# Engineering a nanobody against TusB

The target was the sulfurtransferase complex subunit TusB from Alteromonas.

Target sequence: MLINITQAKLDTRQKTLITAALLHNATTSIVFSGDGAYAHVVEQAFLAECVSKSNAESVLHVHVIKEDATARGVTLSQAVNPLDYQGFAALTSTFNQMVTF

Starting nanobody, numbered sequentially rather than by an antibody scheme: EVQLAESGGGLVEPGGSLRLSCAASGRTSGIIRDGWGRQAPGKQRELVATIDYDGIISYVDSVKGRFTISRDNAKNTVYLQMNSLKPEDTAVYYCNAVWEEKPWNTEISWGQGTQVTVSS

Predicted structure:
Amino acid sequence: MLINITQAKLDTRQKTLITAALLHNATTSIVFSGDGAYAHVVEQAFLAECVSKSNAESVLHVHVIKEDATARGVTLSQAVNPLDYQGFAALTSTFNQMVTF
Amino acid sequence: EVQLAESGGGLVEPGGSLRLSCAASGRTSGIIRDGWGRQAPGKQRELVATIDYDGIISYVDSVKGRFTISRDNAKNTVYLQMNSLKPEDTAVYYCNAVWEEKPWNTEISWGQGTQVTVSS
């Protein structure tokens, strides 16, 4: 499942949905795009919690759109996988399901 | 990169016992969860036992009280002690490990599988 986060922070319902995705999918990929570039900094504690609470067979991958972070003056965490727009398009083609927040 | 190798499978009579071992090599310090799954003929693989970095253990109901997962961190080895075996436990048993390549990003490694056959 691919989760595209376009908001600068997440509310409780959105965090619950992400947690449910980790429990029910073999692979959950998160992409921070647009204003979501701020969220990968703001929500660091939640992302760490996702790793500790994921299903034993589930994997988590975290990406940030490099151009969106640069445009906003956001320094990329070493923990994320930077994508350009071409890389984002390729990633979306590998998933059957995408949810945007 | 974490590599896993199972051993200890075989043929056993109902009511018998087997102990499976899973040796881990490579970047073993990044492992956050170890587990055992099994796949019976014509069925989906099911996870039967897990142990996380903090030592929290979980079992599926069908094996509780009969199977025990344990870990020897000094040997990078995870065990599955299987007691009171039943014909329905017949499967290929796989160990797995969830490990962090870097923070917030996890990968999973599976072993090659070891056959357990419970038959009279």
């Amino acid at each position: 499942m691919l989760i595209n986060i376009t908001q600068a922070k997440l509310d409780t319902r959105q965090k619950t949905l992400i947690t449910a995705a980790l429990l029910h999918n073999a692979t959950t990929s998160i992409v921070f795009s647009g204003d979501g570039a701020y969220a990968h900094v703001v929500e660091q504690a939640f992302l760490a919690e996702c790793v500790s609470k994921s299903n034993a067979e589930s994997v988590l991958h975290v990406h940030v759109i490099k151009e969106d972070a640069t445009a906003r003056g956001v320094t990329l965490s070493q923990a994320v996988n930077p994508l350009d727009y071409q890389g984002f398009a390729a990633l979306t083609s590998t998933f059957n399901q995408m949810v945007t927040f | 990169e974490v590599q896993l190798a199972e051993s200890g499978g075989g043929l056993v009579e109902p009511g018998g016992s087997l102990r499976l071992s899973c040796a881990a090599s490579g970047r073993t310090s990044g492992i956050i969860r170890d587990g055992w799954g099994r796949q019976a003929p014509g069925k989906q693989r099911e996870l039967v036992a897990t142990i996380d970095y903090d030592g929290i253990i979980s079992y599926v109901d069908s094996v509780k009280g009969r199977f025990t997962i344990s870990r020897d961190n000094a040997k990078n080895t995870v065990y599955l002690q299987m007691n009171s075996l039943k014909p329905e436990d017949t499967a290929v048993y796989y160990c797995n490990a969830v490990w962090e390549e870097k923070p917030w990003n996890t990968e999973i490694s599976w072993g090659q599988g070891t056959q357990v056959t419970v038959s009279s």

Every structure and every verdict on binding here came from computer prediction, not from measurement.

## CDR1 and the middle of CDR3

Round 1 introduced I32L+K102R into the starting design, the first reference. Ile32 in CDR1 grazed target Val51, while Lys102 in CDR3 lay against target Ala79 and hydrogen-bonded to Asn81 and the Val80 backbone. The pair was expected to hurt. The variant could not be placed reliably on TusB, leaving no contacts to explain why.

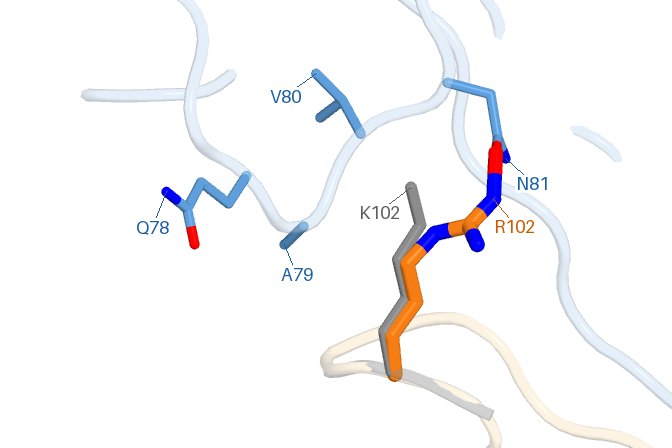
K102R beside target Ala79, Val80 and Asn81, with the old side chain gray, the new one orange and target residues blue. Only one of the repeated predictions is pictured each time, with dashes for its possible hydrogen bonds; only those that persist from model to model count as bonds in the text.

Round 2 tested R33S+T106F. Binder Arg33 had hydrogen-bonded to target Ser54 and the backbones of Val51 and Asn55; binder Thr106 had touched target Val51 and bonded to the strand at Leu60 and His61. By the model, binding became far less likely. No dependable pose emerged, perhaps because serine lacks arginine's reach and phenylalanine lacks threonine's hydroxyl.

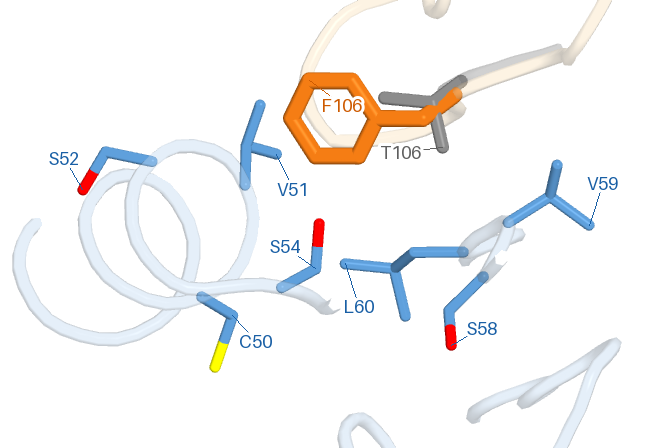
T106F, overlaid on the reference pose, near target Val51, Ser54 and Leu60.

Round 3 combined W104F+I108A in CDR3. Trp104 had rested among target Gln44, Leu47, Ala48, Val62, Ser77, Ala79 and Val80, and Ile108 against target Glu57 and Val59. These mutations were expected to help greatly, and the variant became the reference.

Binder Phe104 gave up target Ser77 and Val80 but reached Val51, while binder Ala108 met target Ala56. Binder Leu47, Asn96 and Val98 gained contacts along the target's Asn55–Ala56 loop, although binder Arg33 and Lys102 lost some. Smaller side chains may have let the nanobody settle against that loop, but neither mutation could be credited alone.

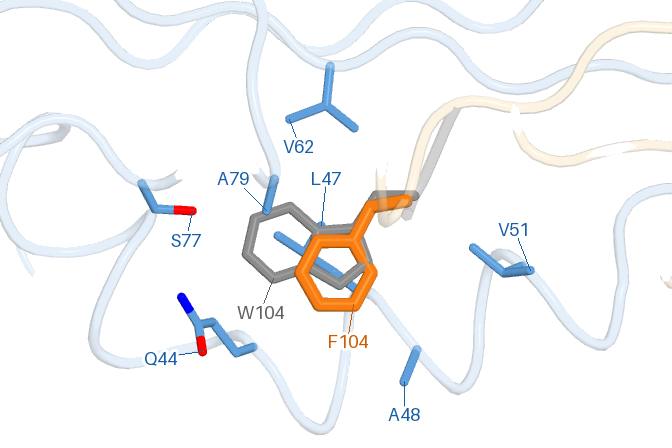
W104F among target Gln44, Leu47, Ala48, Val51, Val62 and Ala79.

Round 4 made F104L+N105L. Binder Phe104 had occupied the largely nonpolar patch around target Leu47 and Val62, and binder Asn105 had hydrogen-bonded to target Asn81 and the backbones of Val62 and Ala79. The model judged this variant much less likely to bind. Its placement was uncertain; plausibly, leucine replaced neither the ring's broad surface nor the amide's hydrogen bonds.

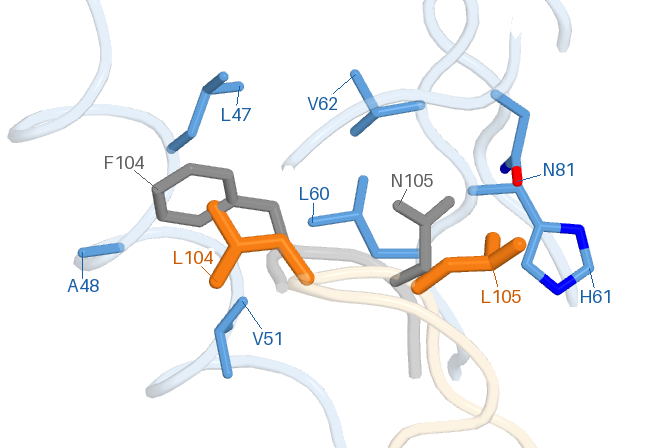
F104L+N105L, overlaid on the reference pose, near target Leu47, His61, Val62 and Asn81.

In round 5, R33Y+E100T replaced binder Arg33, now bonded to the backbones of target Ser52 and Ser54, and CDR3's Glu100, which skimmed target Val51. The change was expected to hurt badly, and it yielded no trustworthy pose. Backbone carbonyls at the end of a helix suit a flexible, positive side chain, a role tyrosine probably could not fill.

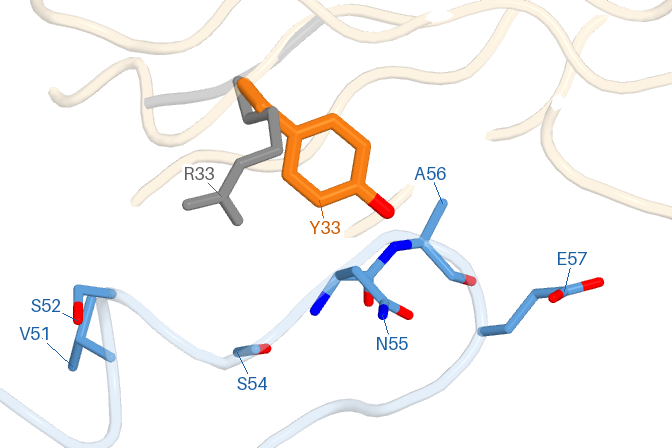
R33Y, overlaid on the reference pose, beside target Ser52, Ser54 and Asn55.

Round 6 tried R33I+V98M, changing the same arginine along with CDR3's Val98, which had leaned on target Asn55 and Ala56. Predicted binding fell sharply. The model settled on no clear arrangement. Isoleucine's side chain cannot donate hydrogen bonds, a possible cause, though the methionine may also have contributed.

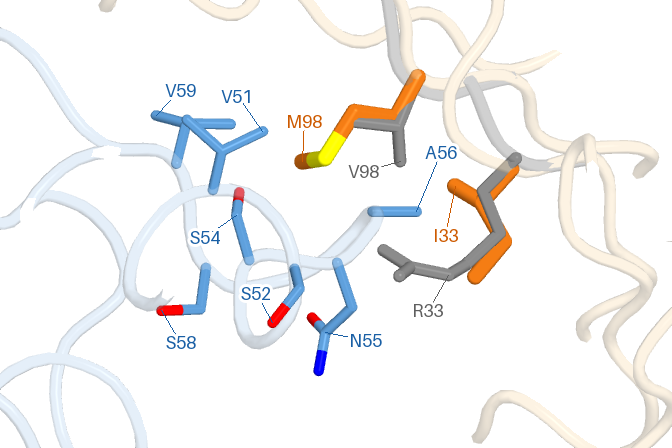
R33I+V98M, overlaid on the reference pose, near target Ser52, Ser54, Asn55 and Ala56.

## CDR3 along the target's strand and loops

Round 7 introduced K102V+P103H. Binder Lys102 had hydrogen-bonded to target Asn81, and binder Pro103 had touched target Ala79. Little change in binding was expected, so the reference stayed. The valine and histidine only brushed target Asn81 and Val80, respectively, and binder Thr106 lost its backbone bond to target His61. The lysine's hydrogen bond therefore seemed dispensable.

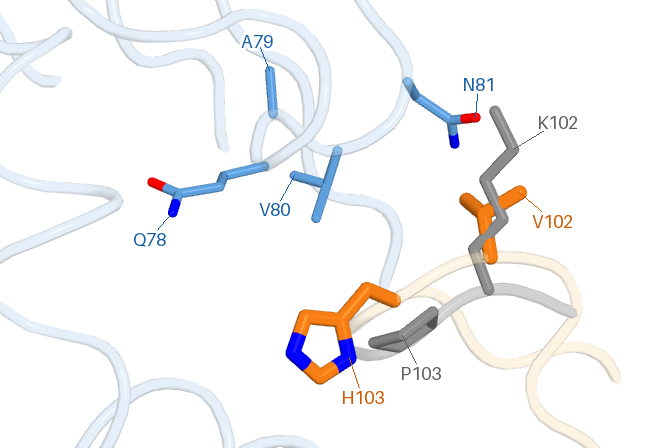
K102V+P103H beside target Gln78, Ala79, Val80 and Asn81.

Round 8 tested T106M+A108Y. Binder Thr106 had hydrogen-bonded to target Ser54, Leu60 and His61, while binder Ala108 sat against target Ala56. The variant was far less likely to bind, by the model, and could not be positioned with confidence. Losing the hydroxyl or adding bulk may have disrupted the close backbone pairing with the target strand.

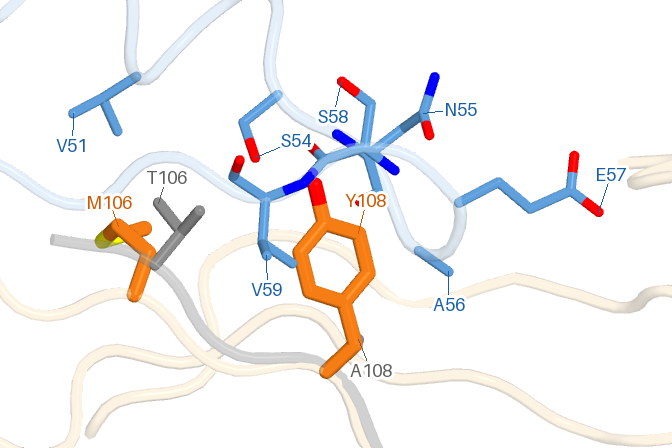
T106M+A108Y, overlaid on the reference pose, near target Ser54, Ala56 and Val59.

Round 9 made V98M+N105H. Binder Val98 had contacted target Asn55 and Ala56, and binder Asn105 had linked target Val62, Ala79 and Asn81. The mutations were expected to hurt considerably. The methionine shifted to target Ser54 and Asn55, and binder Leu47 lost its loop contacts. The histidine kept the bond to target Asn81 but neither backbone bond. A new backbone bond between binder Phe104 and target Val62 apparently could not compensate.

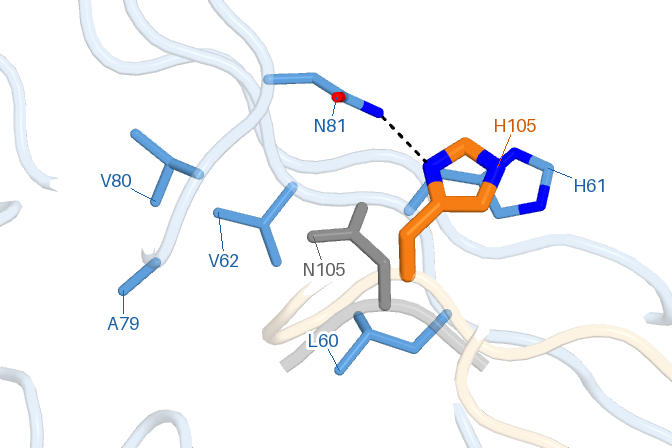
N105H near target His61, Val62, Ala79 and Asn81.

In round 10, F104M+T106L replaced the binder's ring on the nonpolar patch and its threonine beside target Ser54 and Leu60. Binding became much less likely in the model. With no reliable pose, the cause remained uncertain, but hydrophobicity alone seemed a poor substitute for a flat ring and a small hydrogen-bonding group.

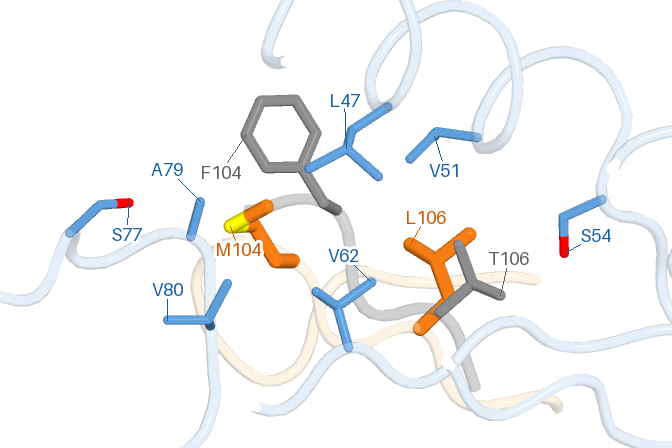
F104M+T106L, overlaid on the reference pose, near target Leu47, Val51, Ser54 and Val62.

Round 11 combined V98L+F104W. The binder's valine had touched target Asn55 and Ala56, and its phenylalanine the patch that included target Ala48 and Val51. This pair was expected to hurt. The leucine retained only target Asn55, while the tryptophan exchanged target Ala48 and Val51 for Ser77 and Val80. Binder Lys102 regained target Ala79 and Val80. Reduced contact with the helix may have mattered, although the two mutations were not separated.

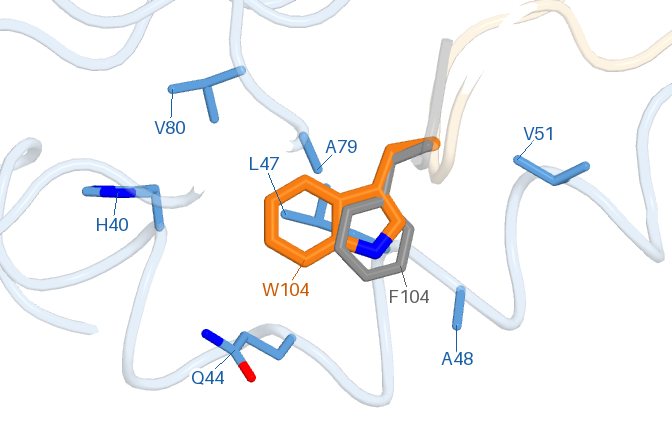
F104W among target Gln44, Leu47, Ala48, Val51, Ala79 and Val80.

Round 12 tried K102R+F104Y, altering the lysine bonded to target Asn81 and the same phenylalanine. The model found binding about as likely as before, and the reference was kept. The arginine preserved that bond, and the tyrosine held all the ring's contacts except target Gln44, suggesting that the patch could accept another aromatic residue.

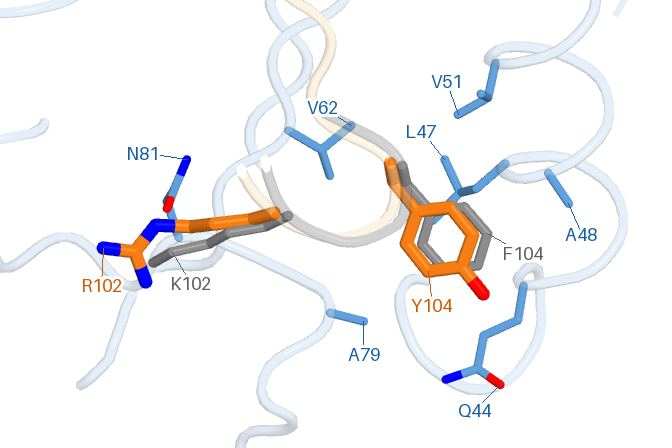
K102R+F104Y near target Leu47, Val51, Val62, Ala79 and Asn81.

## Around the target's helix

Round 13 introduced R33K+V98L. Binder Arg33 had bonded to the backbones of target Ser52 and Ser54, and binder Val98 had rested on target Asn55 and Ala56. The combination was expected to help, and it became the reference. The lysine kept both backbone bonds, while the leucine lay against target Ser54 and Asn55. Since V98L had also appeared in round 11, its value may have depended on its neighbors, or the gain may have come from the lysine.

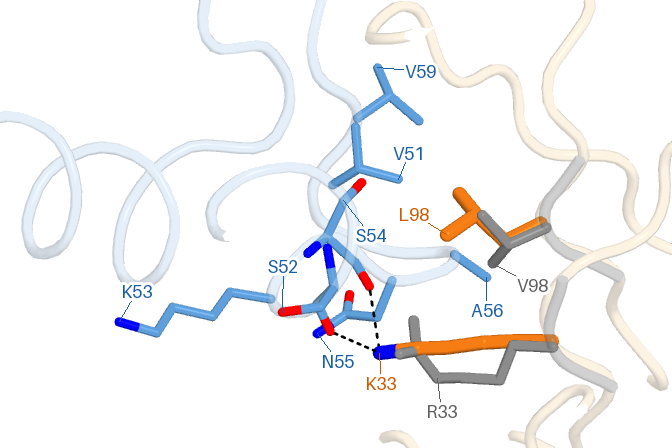
R33K+V98L beside target Ser52, Ser54, Asn55 and Ala56.

Round 14 tested E100L+P103E. Binder Glu100 had made only glancing contact with target Val51, and binder Pro103 had sat against target Ala79. By the model, this variant was more likely to bind, so it was carried forward as the reference.

Both new residues touched what their predecessors had. However, binder Lys102 gained packing against target Val80 and Asn81, and binder Phe104 against target Val80, while binder Asn105 lost its bond to target Ala79. A small adjustment of CDR3 as a whole may explain the gain.

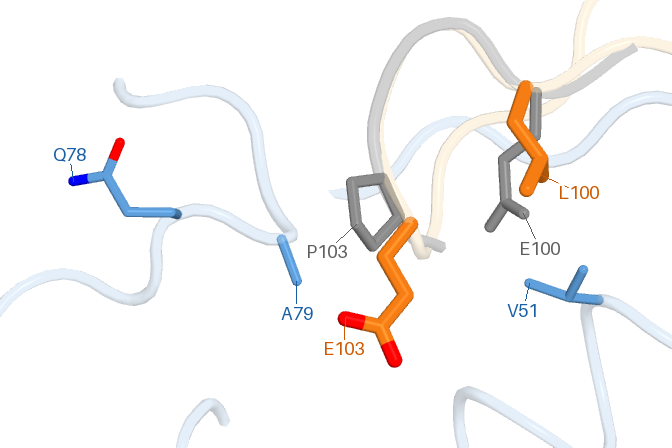
E100L+P103E near target Val51, Gln78 and Ala79.

Round 15 made L98M+L100F. Binder Leu98 had contacted target Ser54 and Asn55, while binder Leu100 scarcely reached target Val51. The pair was expected to hurt severely. The methionine kept the same partners and the phenylalanine pressed against target Val51, but binder Lys33 lost both backbone bonds. The added packing probably came at the expense of that polar anchor.

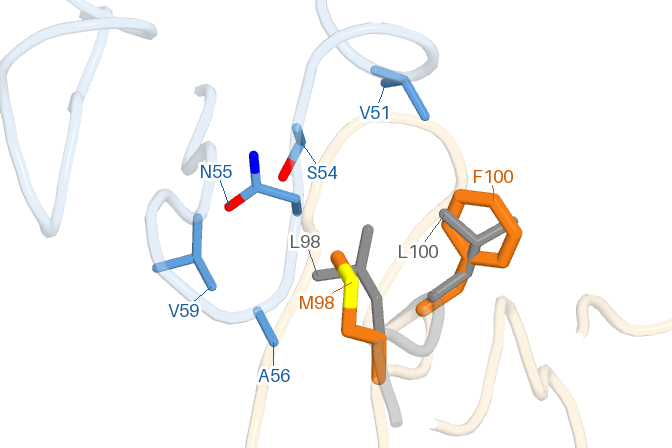
L98M+L100F near target Val51, Ser54 and Asn55.

In round 16, E103Q+F104W changed binder Glu103, which touched target Ala79, and binder Phe104, which covered the nonpolar patch and shared a backbone bond with that alanine. The mutations were expected neither to help nor to hurt, and the reference stood. Their contacts survived except for target Val51, suggesting that the negative charge was unnecessary and the larger ring tolerable here.

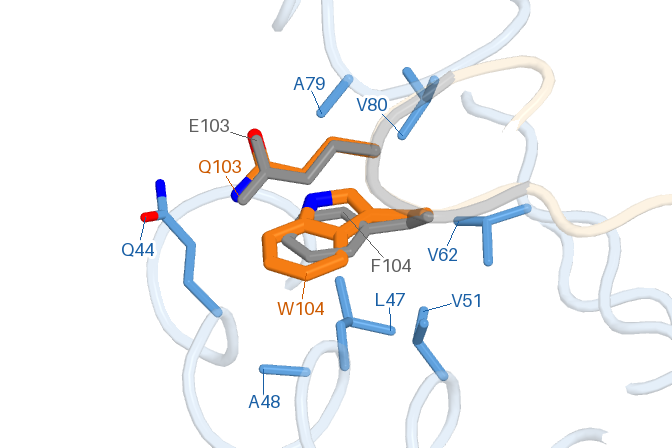
E103Q+F104W among target Leu47, Ala48, Val51, Val62 and Ala79.

## The base of CDR3 and the target's loops

Round 17 combined N96G+L98Y. Binder Asn96 had rested on target Ala56, and binder Leu98 on target Ser54 and Asn55. The model rated binding far less likely. The glycine made no lasting contact, while the tyrosine extended to target Ala56 and Val59. Binder Thr106 shifted its packing from target Ser54 to Val51, and binder Lys102 lost packing against target Val80 and Asn81. The bulky ring or the flexible glycine may have displaced CDR3.

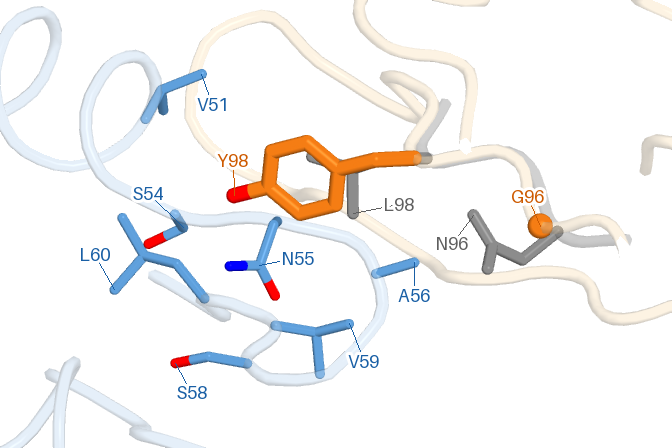
N96G+L98Y beside target Ser54, Asn55, Ala56 and Val59.

Round 18 tried N96L+K102Y. Binder Asn96 had touched target Ala56, and binder Lys102 had lain along target Ala79 to Asn81, bonding to the Val80 backbone. The change was expected to hurt. Both replacements kept their packing partners, but the tyrosine bonded to target Asn81 instead. Binder Glu103 gained a backbone bond, whereas binder Leu47, Phe104 and Trp110 lost interactions with target Asn55, Val80 and Ala56, respectively. Those scattered losses may have outweighed the gain.

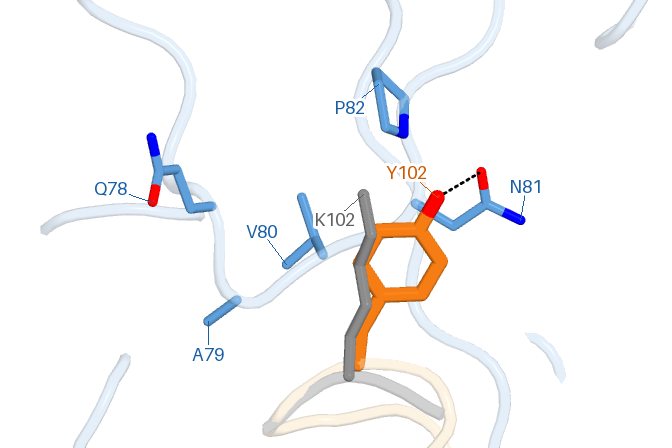
K102Y beside target Ala79, Val80, Asn81 and Pro82.

## The whole interface

The best design came from round 14 and carried R33K+V98L+E100L+P103E+W104F+I108A. Its interface was modelled with confidence, and it was predicted to be far more likely to bind than the starting nanobody.

Final sequence: EVQLAESGGGLVEPGGSLRLSCAASGRTSGIIKDGWGRQAPGKQRELVATIDYDGIISYVDSVKGRFTISRDNAKNTVYLQMNSLKPEDTAVYYCNALWLEKEFNTEASWGQGTQVTVSS

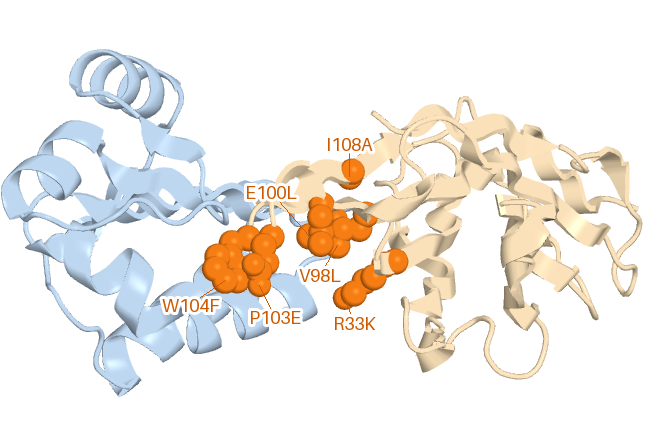
The final complex, with TusB pale blue, the nanobody pale orange and side chains that differ from the start as orange spheres.

The predictions favored an aromatic residue at binder position 104, covering target Leu47, Ala48, Val51, Val62 and Ala79. Phenylalanine served in the best design, with tyrosine or tryptophan tolerated in some combinations. Beside it, they favored the compact, polar Asn105 and Thr106, bonded to the target strand at Val62 and Leu60. At binder position 33, they favored lysine or arginine, offering hydrogen bonds to the backbone where the target helix ends.

Against the target's loop from Ser54 to Glu57, the preferred binder carried Asn96, Leu98 and a small Ala108, supported by framework Leu47 and Trp110 and a salt bridge from framework Arg45 to target Glu57. Binder positions 102 and 103 appeared more permissive.

Because mutations came in pairs, the warnings remain inferences. The predictions disfavored binders that lost the positive charge at 33, the ring at 104 or the small polar groups at 105 and 106, and those with methionine or tyrosine at 98 or an aromatic ring at 100 or 108.